Single edits and combinations in a minibinder for sigma-70

The target is RNA polymerase subunit sigma-70 from Sellimonas intestinalis, and the binder is an 86-residue minibinder.

Target sequence: MDKKILEDYIDACEFIKETEAEIKKLEMKKRFVQDKVRGSNPDWPYEERSFSLGGSVETAADAFTLAREKRILEEQRKVASDLKLGVEEWMKEIPFRMQRIIRYKFFNRLSWEEVAMLMGQKCTAGSVRMEYQRFMEEN

Starting binder sequence: SEEEIKKLLRKFRRIMRYLVDPNEENLEEAIEIAKEIKEKYGDEELEEAIELLKEQAEGGDSEKKRLAVMRILMRRYMRLKRRLRQ

Structure prediction before any mutation:
């Protein structure tokens, strides 16, 4: 396992959440376009990400485009989920003590002094950091 | 500035889009966009992403390389986005 991948775990989790929010926005926008095709539509103000919709929606082409954009976002989410899952599967295979150290240091982004305080009275920042470094050299 | 950061975030998202739905034209565009981001933020990790994108464009694509580029992009994107949360 690479230290950089452990540092990226939280970023991957946040990216997944952001991408899921974008997918939901597209799903709501898709319903709005579908209602417009049925002929009784209110105004729709969602233009921030649209590249250059000239102020009008091409009904069938817009629905196809929104479906394709959703699939692209779903693929981006899958890439981030694969990274996240890889970290989680690796964490399950390591000693629980090391899981606690890694969670405090890299997922919660604590200092080595803070990690040592949480791990117990016999731990120092140097001892916990060295324990982590030796473990990662073997794995 | 906030507006510059938002423009860069959109550029990151464009590269990410091309990475998961690649063709020859959009991979070349992804490389150019990545160079623009690197020039403005001086990020050495983006050099690695650019090299991997070039290898992908030359037909040496693999799932492993695509995941490596995506990891770099996600990390730099989320770090930049946190600067908006001041």
């Amino acid at each position: 396992m690479d230290k950089k991948i452990l540092e990226d775990y939280i970023d991957a989790c946040e990216f997944i959440k952001e991408t899921e929010a974008e997918i939901k926005k597209l799903e709501m926008k898709k319903r709005f376009v579908q209602d417009k095709v049925r002929g009784s539509n209110p105004d729709w103000p969602y233009e921030e990400r649209s590249f250059s919709l000239g102020g009008s929606v091409e009904t069938a082409a817009d629905a196809f485009t929104l479906a394709r954009e959703k699939r692209i976002l779903e693929e981006q989410r899958k890439v981030a989920s694969d990274l996240k899952l890889g970290v989680e599967e690796w964490m399950k295979e390591i000693p629980f003590r090391m899981q606690r150290i890694i969670r405090y240091k890299f997922f919660n982004r604590l200092s080595w002094e803070e990690v040592a305080m949480l791990m117990g009275q016999k731990c120092t920042a140097g001892s916990v950091r060295m324990e982590y470094q030796r473990f990662m050299e073997e794995n | 500035s906030e507006e510059e950061i938002k423009k860069l975030l959109r550029k990151f998202r464009r590269i990410m889009r091309y990475l998961v739905d690649p063709n020859e034209e959009n991979l070349e565009e992804a490389i150019e966009i990545a160079k623009e981001i690197k020039e403005k933020y001086g990020d050495e990790e983006l050099e690695e992403a650019i090299e991997l994108l070039k290898e992908q464009a030359e037909g040496g694509d693999s799932e492993k390389k695509r995941l490596a580029v995506m990891r770099i992009l996600m990390r730099r994107y989320m770090r930049l986005k946190r600067r908006l949360r001041q």

Every structure and every effect on binding described here comes from computation, not from an experiment, so whether any of these designs really binds is unknown.

The first variant makes two edits to the starting design, Arg13His on helix 1 and Arg75Lys on helix 4, and is predicted to weaken binding greatly. In the parent, Arg13 lies against the target's Phe15 and forms salt bridges with target Glu18 and Glu22, while Arg75 pairs with target Asp8. The variant gives no dependable model of the new contacts. Lys75 keeps the positive charge but lacks arginine's larger head group, which may matter here. The starting design remains the parent.

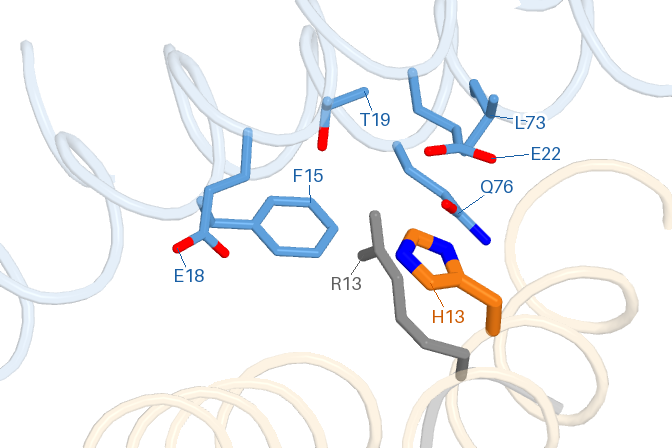
Close-up of Arg13His beside the target's Phe15, Glu18, Glu22 and Gln76, with the old side chain gray, the new one orange and the target blue. These views use one predicted model apiece and draw its polar contacts as dashes; only those that persist from model to model count as bonds in the text.

Next come Met16Gln on helix 1 and Met74Glu on helix 4. Together they are expected to enhance affinity. Met16 touches only target Phe15. Gln16 keeps that contact, adds target Ile72 and hydrogen-bonds to target Gln76. Glu74 still touches Phe15 and trades target Ala80 for Ala12. A likely reason is that Gln16 offers a polar partner to Gln76, though the two edits are not separated. This variant becomes the parent.

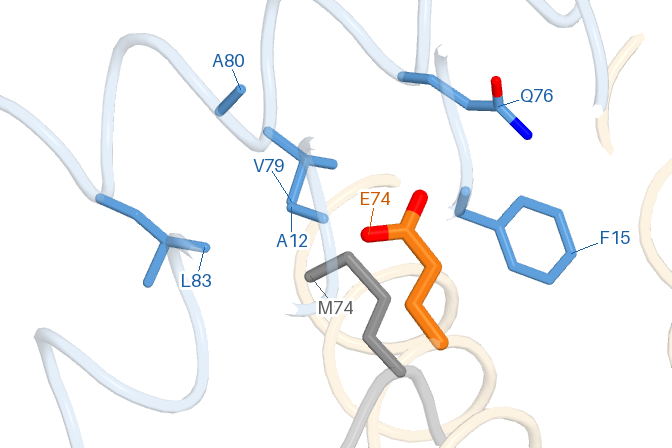
Close-up of Met74Glu, with the target's Ala12, Phe15, Gln76, Val79 and Ala80.

Three helix 4 edits follow: Glu74Gln, Tyr77Trp and Met78His. The predicted effect is strongly negative. Yet Gln74 reaches target Gln76 and Val79 as well as Ala12 and Phe15, Trp77 keeps its hydrogen bond to target Glu18, and His78 hydrogen-bonds to the target backbone at Asp11 and Phe15. Arg13 does lose its salt bridge with Glu18, but the contacts as a whole don't explain so large a drop. The parent stands.

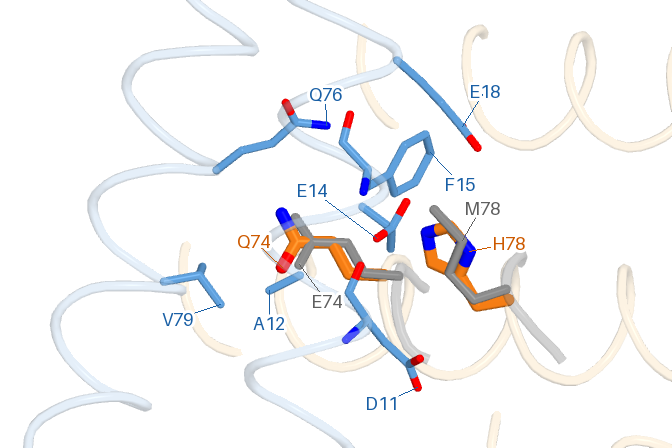
Close-up of Glu74Gln and Met78His, with the target's Asp11, Phe15, Gln76 and Val79.

With Arg66Glu and Lys81Val, both on helix 4, affinity is expected to fall sharply. In the parent, Arg66 forms a salt bridge with target Glu75, and Lys81 forms one with target Glu18. Neither replacement holds a lasting contact with the target. Glu66 puts a negative charge where a positive one had faced Glu75, so repulsion probably contributes. The parent is kept.

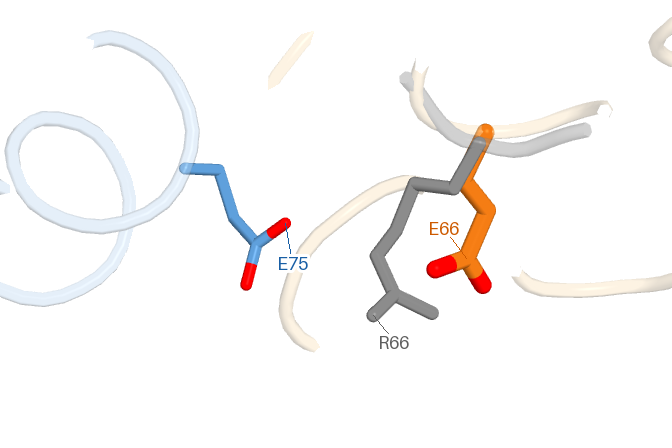
Close-up of Arg66Glu, with the target's Glu75.

Lys6Arg on helix 1 and Met78Gly on helix 4 make up the next variant, which is predicted to strengthen binding. Residue 6 has no lasting target contact before or after. Met78 touches target Asp11, Glu14 and Phe15, whereas Gly78 keeps only a slight contact with Asp11. Elsewhere, Leu9 gains contact with Phe15 and Met70 with target Val79, but the contacts don't clearly account for the gain. Both edits carry forward into the new parent.

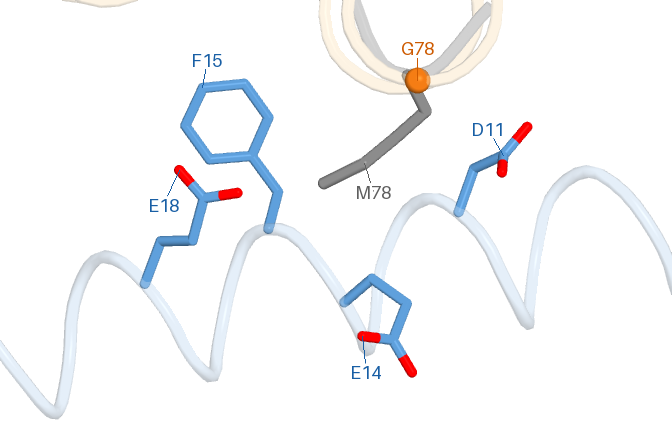
Close-up of Met78Gly, with the target's Asp11, Glu14, Phe15 and Glu18.

Gln16Arg, Arg71Gln and Arg75Tyr are tried together, and the model predicts a large loss of affinity. Arg71 and Arg75, on helix 4, both form salt bridges with target Asp8, and Arg71 also lies against target Val79 and Leu83. No reliable pose shows what replaces these contacts. Removing both positive charges facing Asp8 is a plausible cause, but Gln16Arg may share the blame. The parent is unchanged.

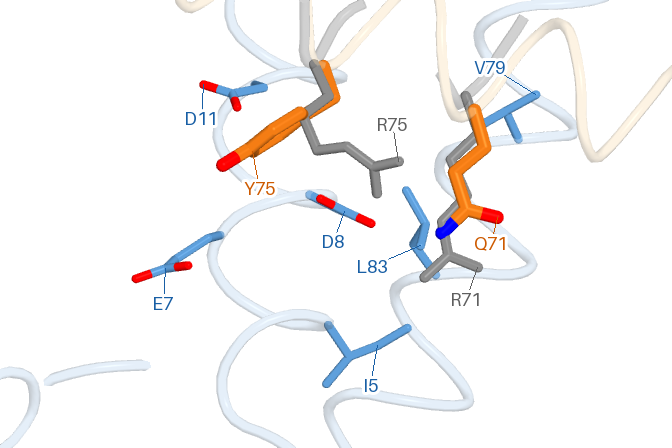
Close-up of Arg71Gln and Arg75Tyr laid onto the parent's pose, with the target's Asp8, Asp11, Val79 and Leu83.

The next variant combines Arg13Ile, Gln16Phe and Arg66Leu. It is predicted to bind much more weakly. Arg13 now pairs with target Glu69 and hydrogen-bonds to target Thr19, Gln16 touches Phe15 and Ile72, and Arg66 pairs with Glu75. The variant's own contacts can't be modelled with confidence. Leu66 cannot replace the charge facing Glu75, which may be part of the problem. The parent stays.

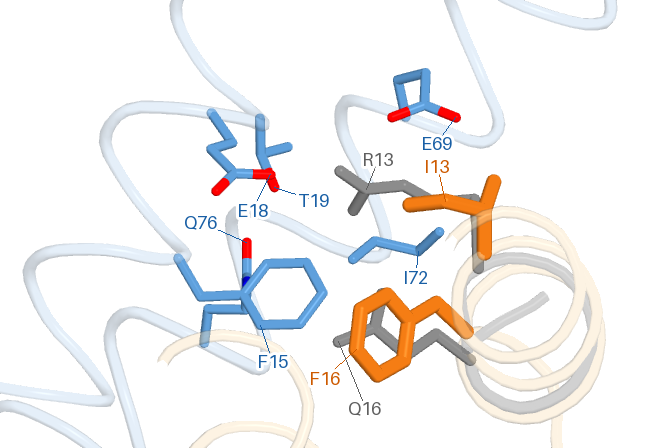
Close-up of Arg13Ile and Gln16Phe laid onto the parent's pose, with the target's Phe15, Thr19, Glu69 and Ile72.

Phe12Ala on helix 1 joins Met70Ala and Arg82Phe on helix 4, and the predicted effect is negative and large. Phe12 lies against target Phe15, Met70 against target Gln76 and Val79, and Arg82 forms a salt bridge with Asp11. The new arrangement is not resolved. Alanine is much smaller than Phe or Met, so lost hydrophobic contact likely contributes, as may the lost charge at 82. The parent remains in place.

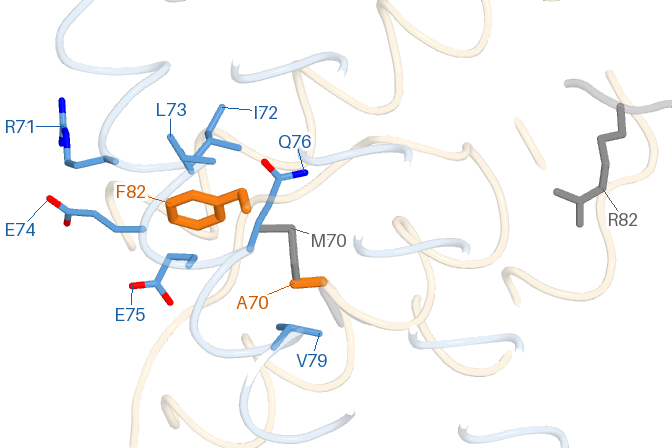
Close-up of Arg82Phe and Met70Ala laid onto the parent's pose, with the target's Ile72, Glu75, Gln76 and Val79.

Arg13Glu is paired with Arg75Lys, and binding is predicted to weaken greatly. Arg13 had its salt bridge with target Glu69, and Arg75 its pairing with Asp8. Again there is no trustworthy pose for the variant. Glu13 would bring a negative charge toward an already acidic neighborhood, so repulsion is a reasonable suspicion. This variant is dropped.

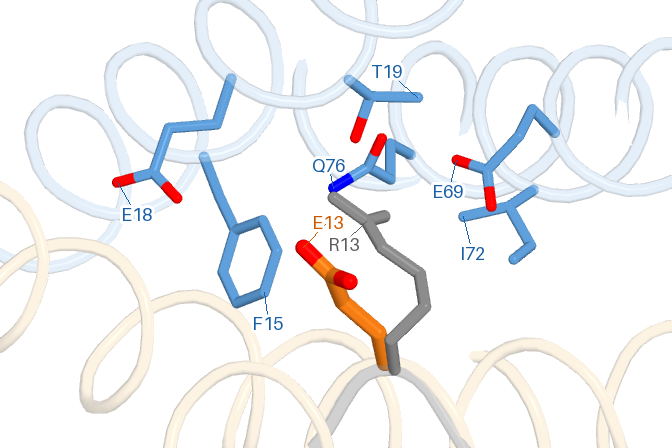
Close-up of Arg13Glu laid onto the parent's pose, with the target's Phe15, Glu18, Thr19 and Glu69.

Gly78Ala and Arg82Met sit on helix 4, and together they are expected to reduce affinity. Ala78 makes fuller contact with target Asp11 than Gly78 does, but Met82 loses the salt bridge with that same aspartate and finds no lasting partner. The lost charge pairing probably outweighs the small gain in contact. The parent holds.

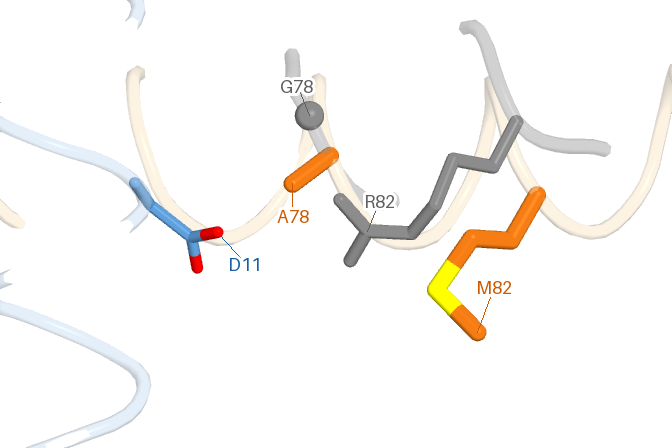
Close-up of Gly78Ala and Arg82Met, with the target's Asp11.

Leu9Asn on helix 1 comes with Glu63Tyr and Arg71Trp on helix 4. The combination is predicted to cost a great deal of affinity. Asn9 swaps contact with Phe15 for a hydrogen bond to Glu18, and Tyr63 replaces a salt bridge to target Lys78 with a hydrogen bond. Trp71 keeps contact with Leu83 and meets target Asp82, but loses Asp8. An uncharged Trp can't replace Arg71's salt bridge, a likely part of the loss. The parent is retained.

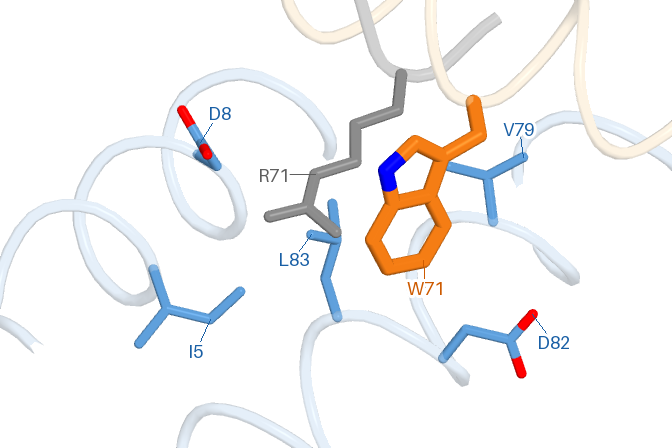
Close-up of Arg71Trp, with the target's Asp8, Val79, Asp82 and Leu83.

Phe12Met, Glu74Tyr and Arg82Ser form the next variant, whose predicted effect is strongly negative. Met12 loses Phe12's contact with target Phe15, and Ser82 loses the salt bridge with Asp11. Tyr74 gives up a hydrogen bond to Gln76 but touches Asp11, Ala12, Phe15 and Val79. That broader contact evidently doesn't make up for the rest, and the missing charge at 82 may be one reason. The parent doesn't change.

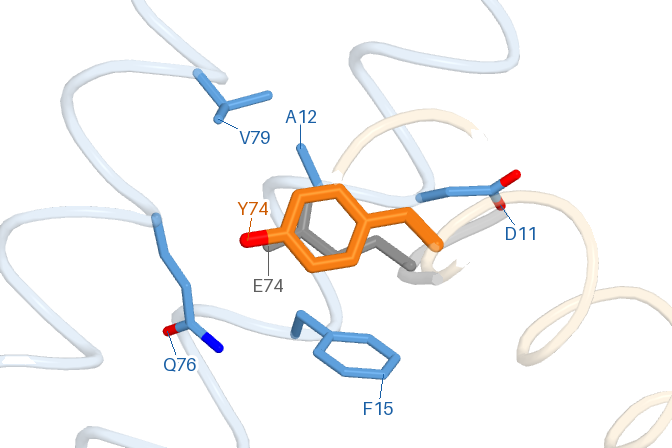
Close-up of Glu74Tyr, with the target's Asp11, Ala12, Phe15, Gln76 and Val79.

Arg13Met and Val20Ile on helix 1 are combined with Glu74Met on helix 4, and the variant is predicted to strengthen binding. Met13 gives up its links to Thr19 and Glu69 but touches Phe15 and Glu22. Ile20 reaches target Arg68 and Glu75 as well as Arg71 and Ile72, and its backbone hydrogen-bonds to Arg71. Met74, the starting residue restored, touches Ala12, Phe15, Gln76 and Val79. Wider hydrophobic contact is the likely benefit, though no single edit can claim it. This becomes the parent.

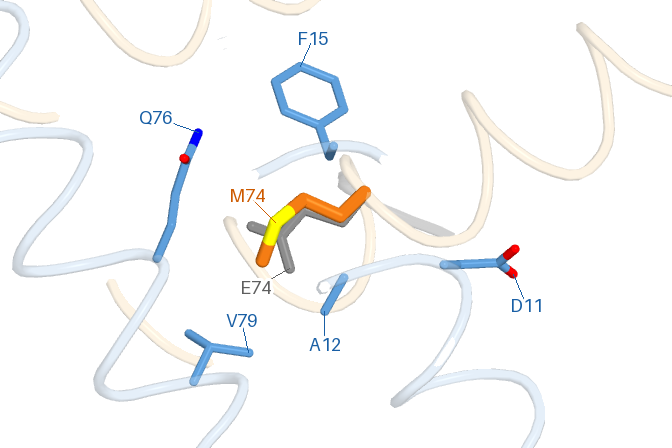
Close-up of Glu74Met, with the target's Asp11, Ala12, Phe15, Gln76 and Val79.

Met13Arg, Ile20Val and Gly78Gln are made at once, and affinity is expected to drop. Arg13 regains a salt bridge with Glu18, and Gln78 touches Asp11 and Glu14. Val20, one carbon smaller than Ile, loses Arg68, Glu75 and the backbone hydrogen bond to Arg71. Leu9 and Phe12 also lose contact with Phe15. Less hydrophobic contact is the probable reason. The parent is kept.

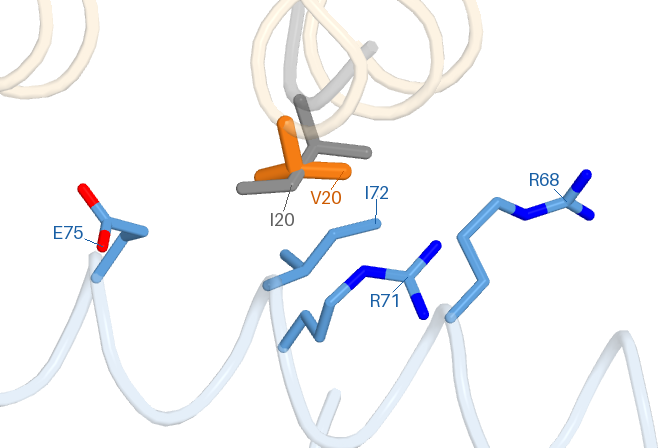
Close-up of Ile20Val, with the target's Arg68, Arg71, Ile72 and Glu75.

Met13Ile and Arg17Tyr on helix 1 join Tyr77His on helix 4, and the predicted effect is negative. Ile13 still touches Phe15 but not Glu22. Tyr17 replaces a salt bridge to Glu69 with a hydrogen bond, and His77 keeps its contact with Phe15. Leu9 loses both Phe15 and Glu18, so thinner hydrophobic cover around Phe15 may be to blame. The parent stands.

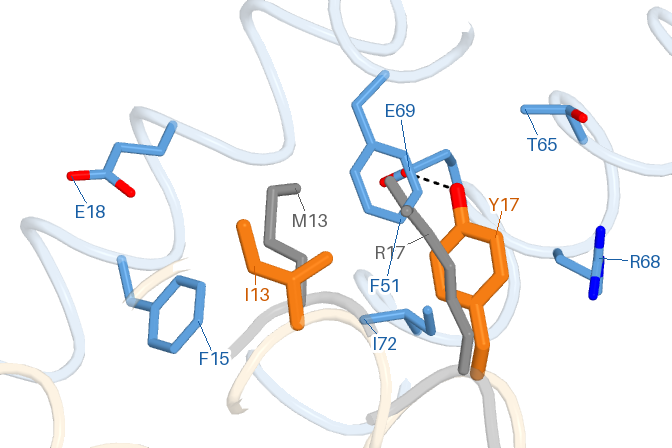
Close-up of Arg17Tyr and Met13Ile, with the target's Phe15, Arg68, Glu69 and Ile72.

Leu9Met and Glu63Arg leave predicted affinity about where it was. Met9 touches the same target residues as Leu9, Phe15 and Glu18, and is similarly hydrophobic. Arg63 loses the salt bridge with Lys78 but gains one with Glu75, so one charge pairing replaces another. With no clear gain, neither edit is carried forward.

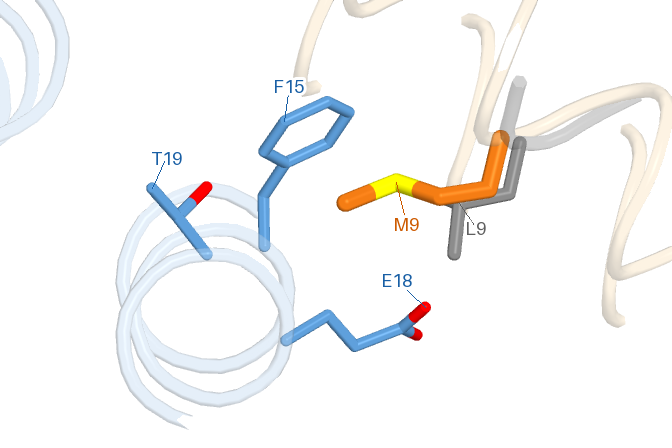
Close-up of Leu9Met, with the target's Phe15, Glu18 and Thr19.

Gln16Ile, Met70Lys and Arg82Lys are next, and together they are predicted to weaken binding greatly. Gln16 touches Phe15 and hydrogen-bonds to Gln76, Met70 touches Glu75 and Gln76, and Arg82 pairs with Asp11. The variant's contacts can't be read reliably. Ile16 has no polar side-chain group to offer Gln76, which may contribute. The parent remains.

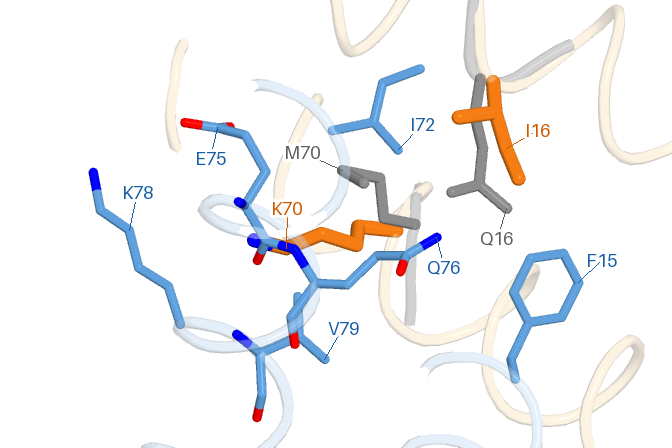
Close-up of Met70Lys and Gln16Ile laid onto the parent's pose, with the target's Phe15, Ile72, Glu75 and Gln76.

Two tryptophans come in with Phe12Trp and Met70Trp, and a large fall in affinity is predicted. Trp12 still touches Phe15. Trp70 meets Val79 but loses Glu75 and Gln76, while Ile20 loses Arg68 and its backbone hydrogen bond. Trp's bulk may disturb the neighboring contacts. The parent is unchanged.

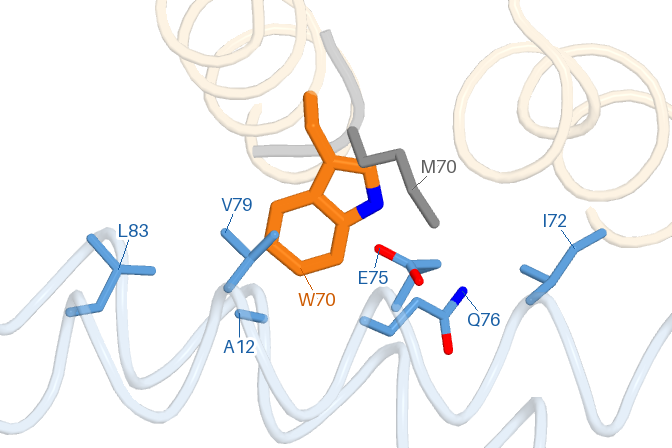
Close-up of Met70Trp, with the target's Ala12, Glu75, Gln76, Val79 and Leu83.

Arg17Glu on helix 1, Asp21Pro in the loop after it and Glu63Asp on helix 4 make almost no difference to predicted binding. Three salt bridges disappear: Arg17 with Glu69, Asp21 with Arg71 and Glu63 with Lys78. Glu17 still touches Arg68 and Ile72, and the binder's Arg10 picks up a salt bridge with Glu69, which may partly compensate. The parent is kept.

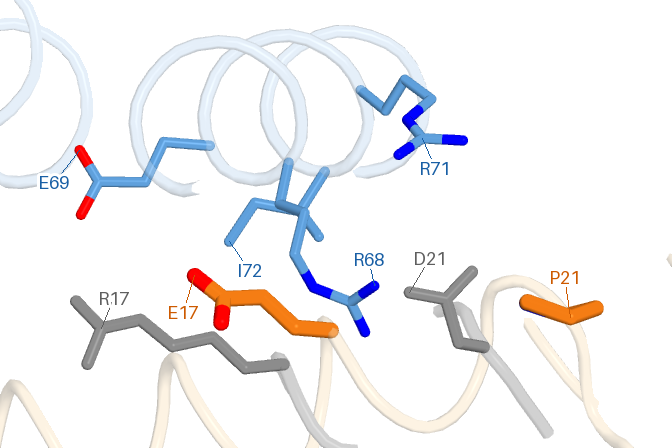
Close-up of Arg17Glu and Asp21Pro, with the target's Arg68, Glu69, Arg71 and Ile72.

The best design overall is therefore the parent carrying Lys6Arg, Arg13Met, Met16Gln, Val20Ile and Met78Gly, with Met74 back as it began. It is predicted to bind far better than the starting design.

Final binder sequence: SEEEIRKLLRKFMRIQRYLIDPNEENLEEAIEIAKEIKEKYGDEELEEAIELLKEQAEGGDSEKKRLAVMRILMRRYGRLKRRLRQ

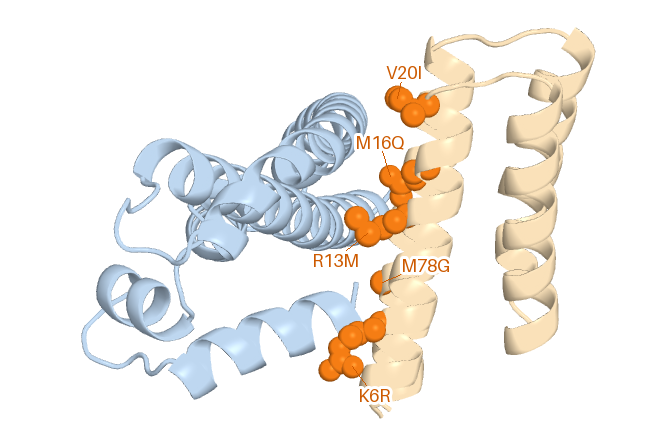
The whole final complex, with the target pale blue, the binder pale orange and the side chains that differ from the start shown as orange spheres.

What the predictions favor is a hydrophobic surface around target Phe15, framed by well-placed positive charges. On helix 1, position 9 suits Leu or Met, and Phe12 is best left alone, since every variant replacing it fares much worse. Met is favored at 13, where the variants with His, Ile, Glu or a return to Arg all lose ground. Gln suits 16, and Ile looks better than Val at 20. On helix 4, Met70 should stay, as Ala, Lys and Trp all appear in poor variants, and Met74 belongs to the best design.

The arginines at 66, 71, 75 and 82 face target Glu75, Asp8, Asp8 and Asp11, and every variant that changes one is predicted to be worse. Even Lys does poorly at 75 and 82, so charge alone may not be enough. Gly78 does better in its variant than Met, and later Ala and Gln bring no gain. Positions 17, 21 and 63 look more tolerant, though Tyr appears in weaker variants at both 17 and 63.

The things to avoid are negative charge at 13 or 66, lost arginines facing the target's acidic residues, and shrunken or oversized side chains at 12 and 70. Nearly all these edits were tested in company, so each lesson about a single position is a lead rather than a proof.